Editing a nanobody against a RelE/ParE family toxin

The target was a type II toxin-antitoxin system RelE/ParE family toxin from Alphaproteobacteria, possibly a single domain of it.

Target sequence: MQPPVNVLQACFYMSKSGRQPVREWLLEMTREDRPTIGEDIKTLEYCWPVGMPRCRAIKGVRHMYEVRSNISDGRTARVLFLLNGGQMVLLHGFLK

Starting nanobody, numbered sequentially along the chain like the target: EVQLVESGGGLVQAGGSLRLSCVASGIGSNLDFMAWYRQPPGNERDWVATILVDLALYADSVKGRFTVSRDNAKNTLYLQMNSLEPEDTATYYCWDYVNEIWGQGTLVTVSS

This is the structural model for those sequences.
Amino acid sequence: MQPPVNVLQACFYMSKSGRQPVREWLLEMTREDRPTIGEDIKTLEYCWPVGMPRCRAIKGVRHMYEVRSNISDGRTARVLFLLNGGQMVLLHGFLK
Amino acid sequence: EVQLVESGGGLVQAGGSLRLSCVASGIGSNLDFMAWYRQPPGNERDWVATILVDLALYADSVKGRFTVSRDNAKNTLYLQMNSLEPEDTATYYCWDYVNEIWGQGTLVTVSS
């Protein structure tokens, strides 16, 4: 039995001004919803590739995807990321 | 309700330049995650460029020739198109990823 190995490594995009938009957005999430989003991102790290409904490729944009999390009150959290050399670079988060 | 209105299209000779504008309006409008797509005559809509916060991404076919930018004070997304080629002929649309709304499009015709 082999130990688990990450297929991808998630990291926060850092803007030129030093801001990390997804990190800041996650801090605005409730203590209930934040772990749900984190667990879905972690699932992609270990289980890539992952398809719908958890992960969707962004139409026409090479290497860009969104991970989707079902959170409280029937909402869906969407986190956009770019694949780069084994990294999931987390770019933008929003609710729907 | 968010609305997007493109303008700046027209007829231009190969090698020329155009600047397209996409004005966003309405409650909830936001330029943080926007894109340009284009639909050549008789073809499907193709991705051109995406702007996301301070990151810009481009399709290979336009990289180095097109520049996407925005002016938050005017709530306007821009596409600067240089070194235009006949294959750039298309209706250009802006797209708001968050609100999932298209503009009506602006036609660009590049003559040889």
């Amino acid at each position: 039995m082999q130990p688990p190995v990450n297929v991808l490594q998630a990291c926060f995009y850092m803007s030129k001004s030093g801001r990390q938009p997804v990190r800041e957005w996650l801090l605005e999430m409730t203590r209930e919803d934040r772990p749900t989003i984190g667990e879905d991102i972690k699932t992609l790290e270990y289980c890539w590739p992952v398809g719908m409904p958890r992960c969707r490729a962004i139409k026409g944009v090479r290497h860009m995807y969104e991970v989707r999390s079902n959170i409280s009150d029937g909402r869906t959290a969407r986190v956009l990321f770019l694949l780069n050399g084994g990294q999931m670079v987390l770019l933008h988060g929003f609710l729907k | 309700e968010v609305q997007l209105v493109e303008s700046g299209g027209g007829l231009v000779q190969a090698g020329g330049s155009l600047r397209l504008s996409c004005v966003a309006s309405g409650i909830g409008s936001n330029l943080d995650f926007m894109a340009w797509y284009r639909q050549p005559p008789g073809n499907e809509r193709d991705w051109v460029a995406t702007i996301l916060v301070d990151l810009a991404l481009y399709a290979d076919s336009v990289k180095g020739r097109f520049t996407v930018s925005r002016d938050n004070a005017k709530n306007t997304l821009y596409l600067q198109m240089n070194s235009l080629e006949p294959e750039d002929t298309a209706t250009y649309y802006c797209w708001d990823y968050v609100n999932e709304i298209w503009g009506q499009g602006t036609l660009v015709t590049v003559s040889s």

All structures and binding effects described here were computed, and none was measured.

The first step was Y97K, in the binder's CDR3, where Tyr97 rested against the target's Ile58. With Y97K, the binder was expected to bind much less tightly. The variant could not be placed reliably on the target, so its contacts were unknown. A flexible, charged lysine was probably a poor substitute for an aromatic ring beside a hydrophobic residue. The starting sequence remained the working design.

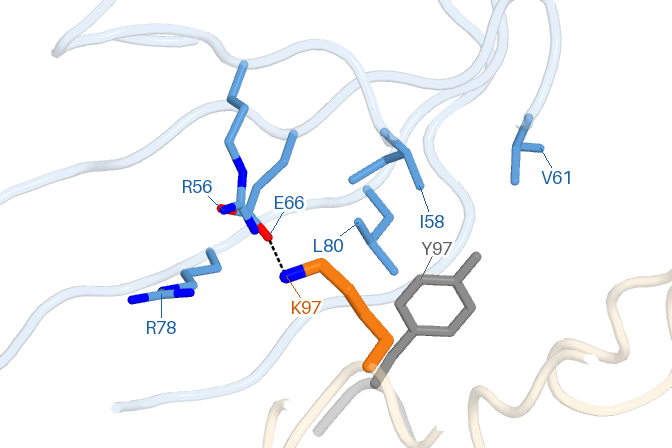
Y97K, with the old side chain in gray, the new one in orange, and target residues, including Ile58, Glu66 and Leu80, in blue. In every panel, a dashed line is a polar contact in that particular model; the text goes by what most predictions agree on, which may be fewer bonds.

The next step paired D54G and L57K in CDR2. Asp54 hydrogen-bonded to the target's Tyr13 and the backbone of Lys16 and lay against Ser15, while Leu57 only grazed the target's Met64 and Leu82. In this variant, predicted recognition of the target was poorer, and no dependable binding geometry emerged. Glycine cannot make side-chain hydrogen bonds, and lysine put a charge near hydrophobic residues, so either could have been responsible. Both were dropped.

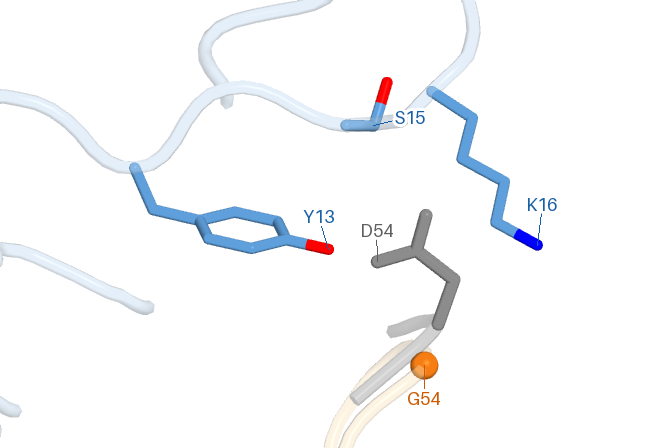
D54G beside the target's Tyr13, Ser15 and Lys16.

L52I changed a CDR2 leucine that sat against Leu91 and His92 on a target strand. The predicted direction of binding was upward. Ile52 kept those contacts and also reached the target's Leu80. Elsewhere, the binder's Val53 met the target's Pro21, while its Asp60 lost a salt bridge to the target's Arg62. Isoleucine is the same size as leucine but branches closer to the backbone, a shape that seemed to fit this surface better. L52I entered the working design.

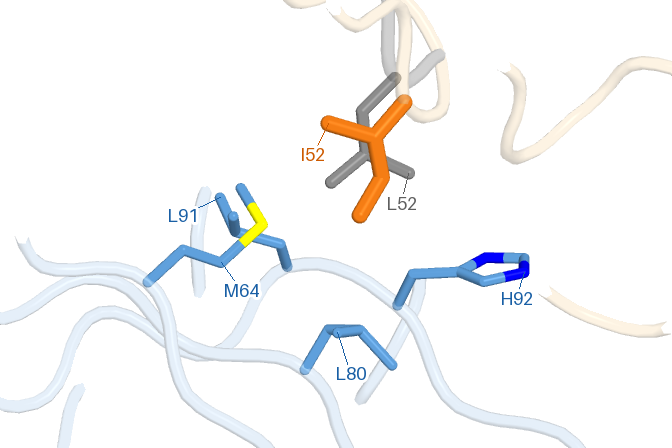
L52I among the target's Met64, Leu80, Leu91 and His92.

N99D altered a CDR3 asparagine that only brushed the target's Lys96. With N99D, the binder was expected to bind about as tightly as the working design. Asp99 touched the lysine just as lightly and formed no salt bridge, which suggested that an opposite charge gains little unless it is well placed. Asn99 stayed.

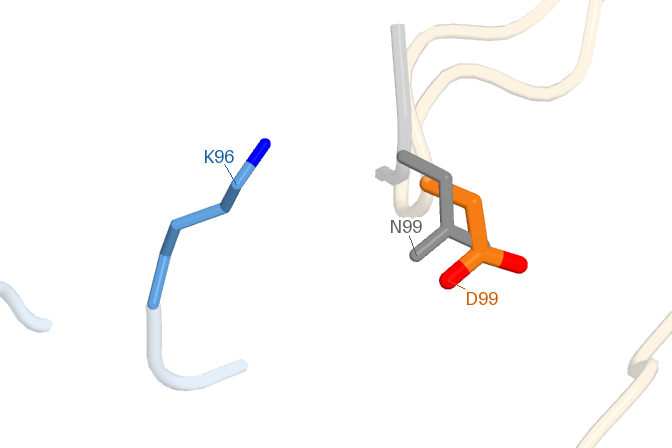
N99D near the target's Lys96.

L55R in CDR2 was then combined with E100S in CDR3. Leu55 leaned on the target's Leu91, and Glu100 formed salt bridges with the target's Arg78 and Lys96. Modelled recognition of the target was far poorer, and the binder's position was too uncertain to read contacts from. The pair put a charge at a hydrophobic contact and removed one from a charged contact. Their shares of the loss could not be separated, and neither was kept.

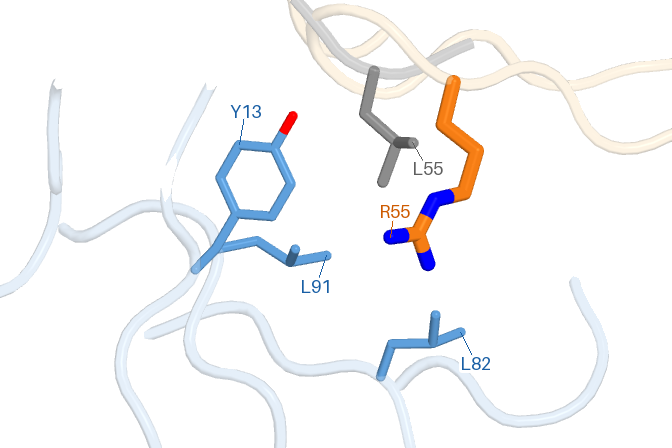
L55R with the target's Tyr13, Leu82 and Leu91.

The following step made D32E in CDR1 and E100D in CDR3, lengthening one acidic side chain and shortening another. Asp32 touched the target's His92, and Glu100 paired with the target's Arg78 and Lys96. Computed binding moved upward. Glu32 still touched His92, Asp100 had no lasting contact with the target, and the binder's Tyr97 gained a contact with the target's Leu80. These changes did not clearly explain the gain, and neither edit could be credited alone. Both joined the working design.

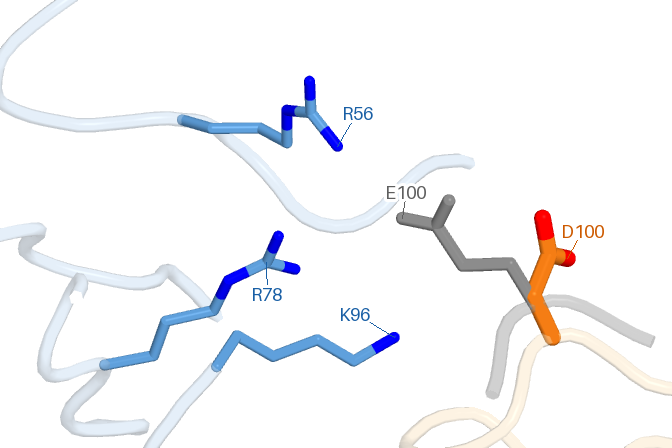
E100D facing the target's Arg56, Arg78 and Lys96.

Y97A came next. By now the binder's Tyr97 lay against the target's Ile58, Glu66, Leu80 and Phe94, and hydrogen-bonded to Glu66. With Y97A, the binder was expected to bind far less tightly. Ala97 managed only a faint contact with Phe94. Together with the lysine result, this suggested that the position needed a broad ring to cover the hydrophobic surface beneath it. Tyr97 was retained.

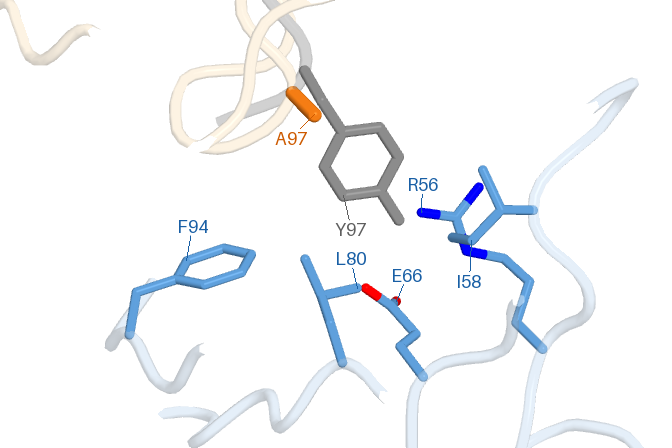
Y97A with the target's Arg56, Ile58, Glu66, Leu80 and Phe94.

F33A removed a CDR1 ring that rested on the target's Met64 and Leu80. In the F33A variant, predicted recognition of the target was better. Ala33 only skimmed the target's Leu80 and His92, but the binder's Ile52 now reached the target's Met64, and its Leu55 reached the target's Tyr13. The binder's Tyr97 lost its hydrogen bond to Glu66 and its contact with Phe94. The phenylalanine may have crowded the interface and kept CDR2 from settling, so a residue that touches the target is not necessarily helping. F33A was carried forward.

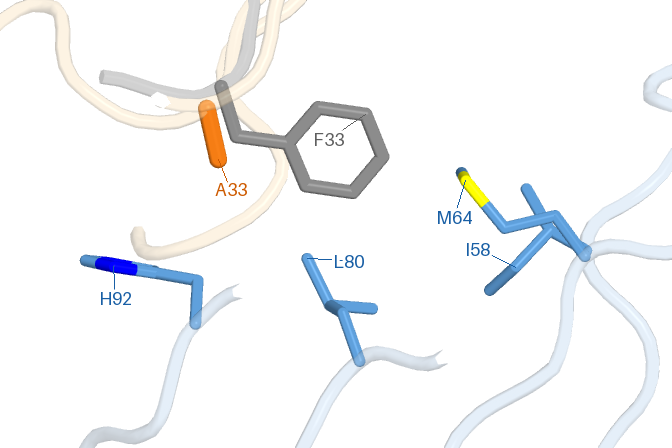
F33A among the target's Ile58, Met64, Leu80 and His92.

L57I changed the CDR2 leucine that lightly touched the target's Val61, Met64 and Leu82. Predicted binding showed no clear movement in either direction. Ile57 grazed the same residues, and such loose contact probably could not distinguish between side chains of equal size. The working design kept Leu57.

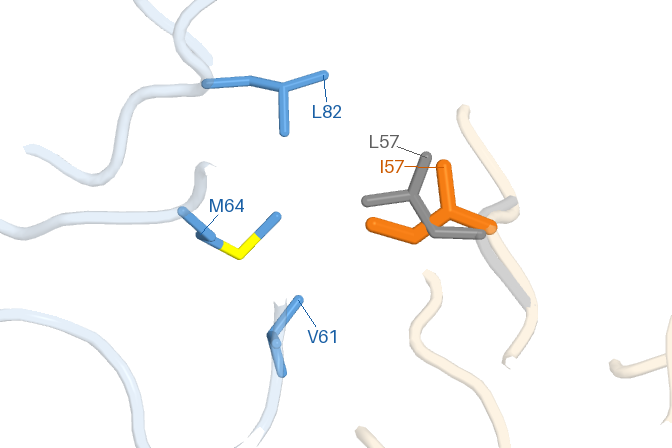
L57I near the target's Val61, Met64 and Leu82.

D54W and L55V changed neighbors in CDR2. Asp54 lay against the target's Tyr13 and Ser15 and hydrogen-bonded to Tyr13 and the Lys16 backbone, while Leu55 touched the target's Tyr13 and Leu91. With this pair, the binder was expected to bind much less tightly. Trp54 met Tyr13 and Leu91 but made neither hydrogen bond, and Val55 reached only Tyr13. The binder's Val53 also lost contact with the target's Tyr13 and Pro21. A bulky ring beside a shortened side chain probably unseated this stretch of the loop, and both edits were discarded.

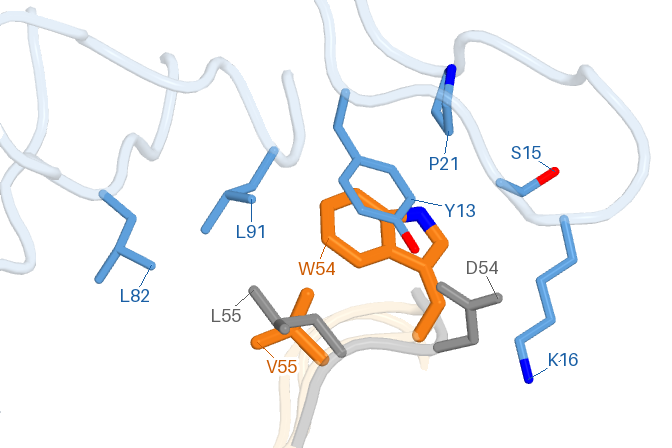
D54W and L55V with the target's Tyr13, Ser15, Lys16, Pro21, Leu82 and Leu91.

Another CDR2 step joined T50S with L55D. Thr50 made marginal contact with the target's Val61 and Met64, and Leu55 sat against the target's Tyr13 and Leu91. Computed recognition of the target was far poorer, with no trustworthy placement of the binder. Burying an aspartate against hydrophobic residues is usually costly, which made L55D the likelier cause, although the loss of threonine's methyl group could have contributed. The working design was unchanged.

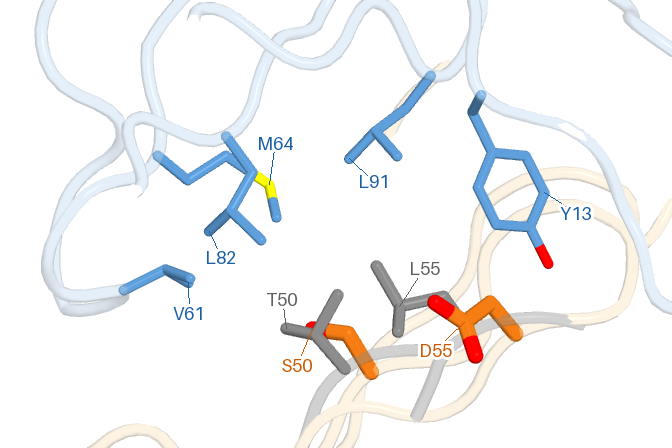
L55D and T50S with the target's Tyr13, Val61, Met64, Leu82 and Leu91.

Y97W offered a larger ring where the binder's Tyr97 now covered the target's Ile58, Met64 and Leu80. The predicted direction of binding was downward. Trp97 kept Ile58 and Leu80 but lost Met64. The drop was smaller than those seen earlier with lysine and alanine, suggesting that an aromatic ring helped but that tyrosine's shape fitted best. Tyr97 stayed.

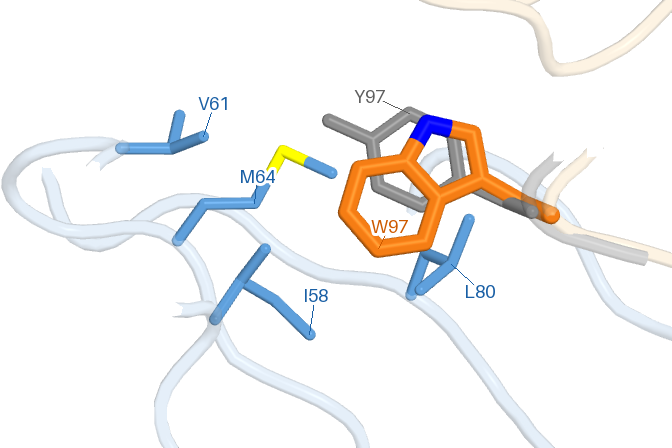
Y97W beside the target's Ile58, Val61, Met64 and Leu80.

I52M replaced the CDR2 isoleucine, which at this point bore on the target's Met64 and Leu91. With I52M, the binder was expected to bind far less tightly. Yet Met52 touched both residues and the target's Leu80 and His92 as well, so the contacts did not explain the loss. Since isoleucine had also outperformed leucine, its stiff, branched shape may have mattered more than reach. Ile52 was kept.

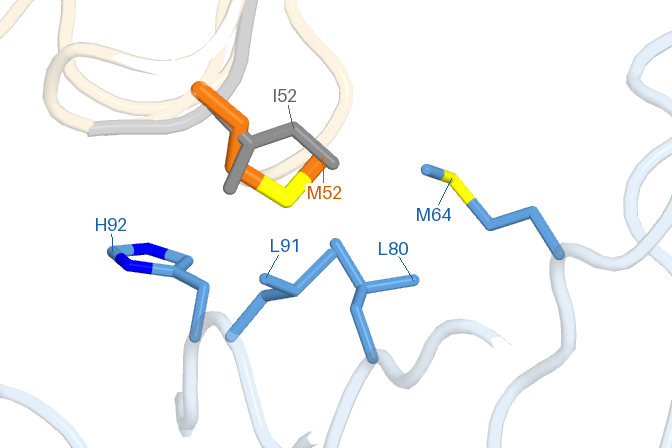
I52M among the target's Met64, Leu80, Leu91 and His92.

V53D and L57V were then tried together in CDR2. Val53 nestled against the target's Tyr13 and Pro21, and Leu57 brushed the target's Val61, Met64 and Leu82. Predicted recognition of the target was poorer. Asp53 formed a salt bridge with the target's Arg19 and kept Pro21 but lost Tyr13, while Val57 grazed only Met64. The new charge pair apparently did not repay the hydrophobic contact lost across the two positions, and neither edit was adopted.

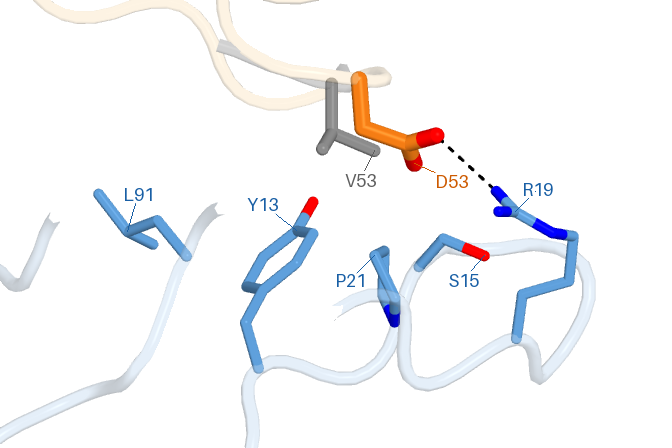
V53D with the target's Tyr13, Ser15, Arg19, Pro21 and Leu91.

D54R in CDR2 was paired with N99H in CDR3. Asp54 still lay by the target's Tyr13 and Ser15, hydrogen-bonding to Tyr13 and the Lys16 backbone, and Asn99 just reached the target's Lys96. Predicted binding went sharply downward, and no reliable complex was obtained. Arginine could not accept hydrogen bonds as aspartate did, and it brought positive charge toward a loop bearing a lysine. That made D54R the stronger suspect, though N99H was not tested alone. Both were set aside.

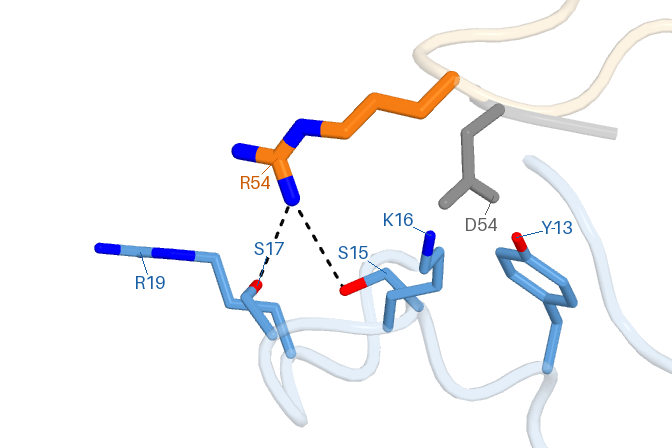
D54R beside the target's Tyr13, Ser15, Lys16, Ser17 and Arg19.

The next step revisited L57I in CDR2 and added D100E in CDR3. Leu57 skimmed the target's Val61, Met64 and Leu82, and Asp100 had by now formed a salt bridge with the target's Arg78. With these edits, the binder was expected to bind more tightly. Ile57 made the same light contacts, while Glu100 paired with the target's Arg56, Arg78 and Lys96. Because L57I alone had made little difference to this same working design, the gain most likely came from glutamate's longer reach into the basic cluster. Both edits were kept, restoring the original residue at position 100.

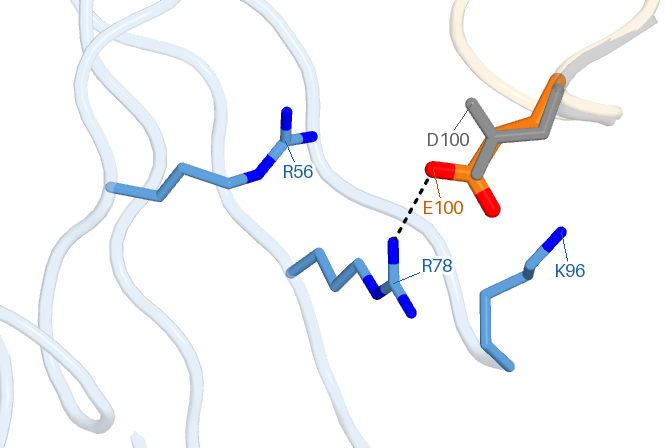
D100E facing the target's Arg56, Arg78 and Lys96.

V53I and I57T formed another CDR2 pair. Val53 rested on the target's Tyr13 and Pro21, and Ile57 lightly touched the target's Val61, Met64 and Leu82. In this variant, modelled recognition of the target was poorer. Ile53 kept its partners and added the target's His92, but Thr57 had no persistent contact. The binder's Ala33 also lost the target's His92, and its Tyr97 lost the target's Met64. Extra bulk at 53 may have shifted the binder, or a smaller, polar residue at 57 may have given it less support. Neither edit was kept.

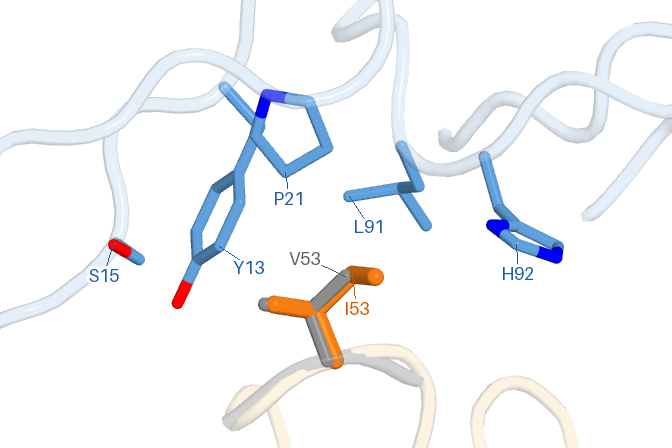
V53I with the target's Tyr13, Ser15, Pro21, Leu91 and His92.

The best design overall carried D32E, F33A, L52I and L57I. It was predicted to bind far better than the starting nanobody, and its interface was modelled with confidence.

Final sequence: EVQLVESGGGLVQAGGSLRLSCVASGIGSNLEAMAWYRQPPGNERDWVATIIVDLAIYADSVKGRFTVSRDNAKNTLYLQMNSLEPEDTATYYCWDYVNEIWGQGTLVTVSS

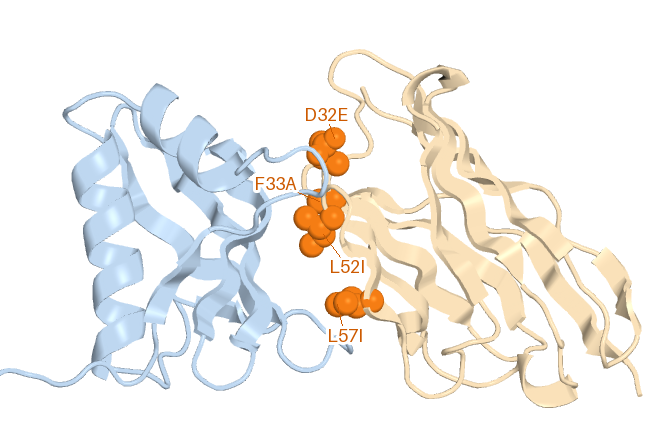
The whole final complex, with the target in pale blue, the binder in pale orange, and side chains that differ from the start as orange spheres.

The predictions favored a binder that fitted closely over the target's largely hydrophobic strands. Ile52 covered the target's Met64, Leu80, Leu91 and His92, and Tyr97 covered its Ile58, Met64 and Leu80, with single edits supporting both choices. In CDR1, a small residue was favored at 33, with Ala33 and Glu32 both meeting the target's His92.

Evidence from paired edits, which was less direct, favored a small hydrogen-bond acceptor, Asp54, at the target's Tyr13 to Lys16 loop. It also favored hydrophobic Val53 and Leu55 on either side, and a long acidic Glu100 facing the target's Arg56, Arg78 and Lys96. Position 57 accepted leucine or isoleucine, and 99 accepted asparagine or aspartate. The binder's Tyr37, Trp47 and Val98 contacted the target's Lys59 backbone, Gly60 and Val61, and Phe94 and Lys96, respectively, but were never varied.

The predictions argued against replacing Tyr97 with a small, charged or larger residue, and against methionine at 52 or phenylalanine at 33. More tentatively, they argued against losing Asp54, putting a charge at 53 or 55, and placing a smaller or polar residue at 57.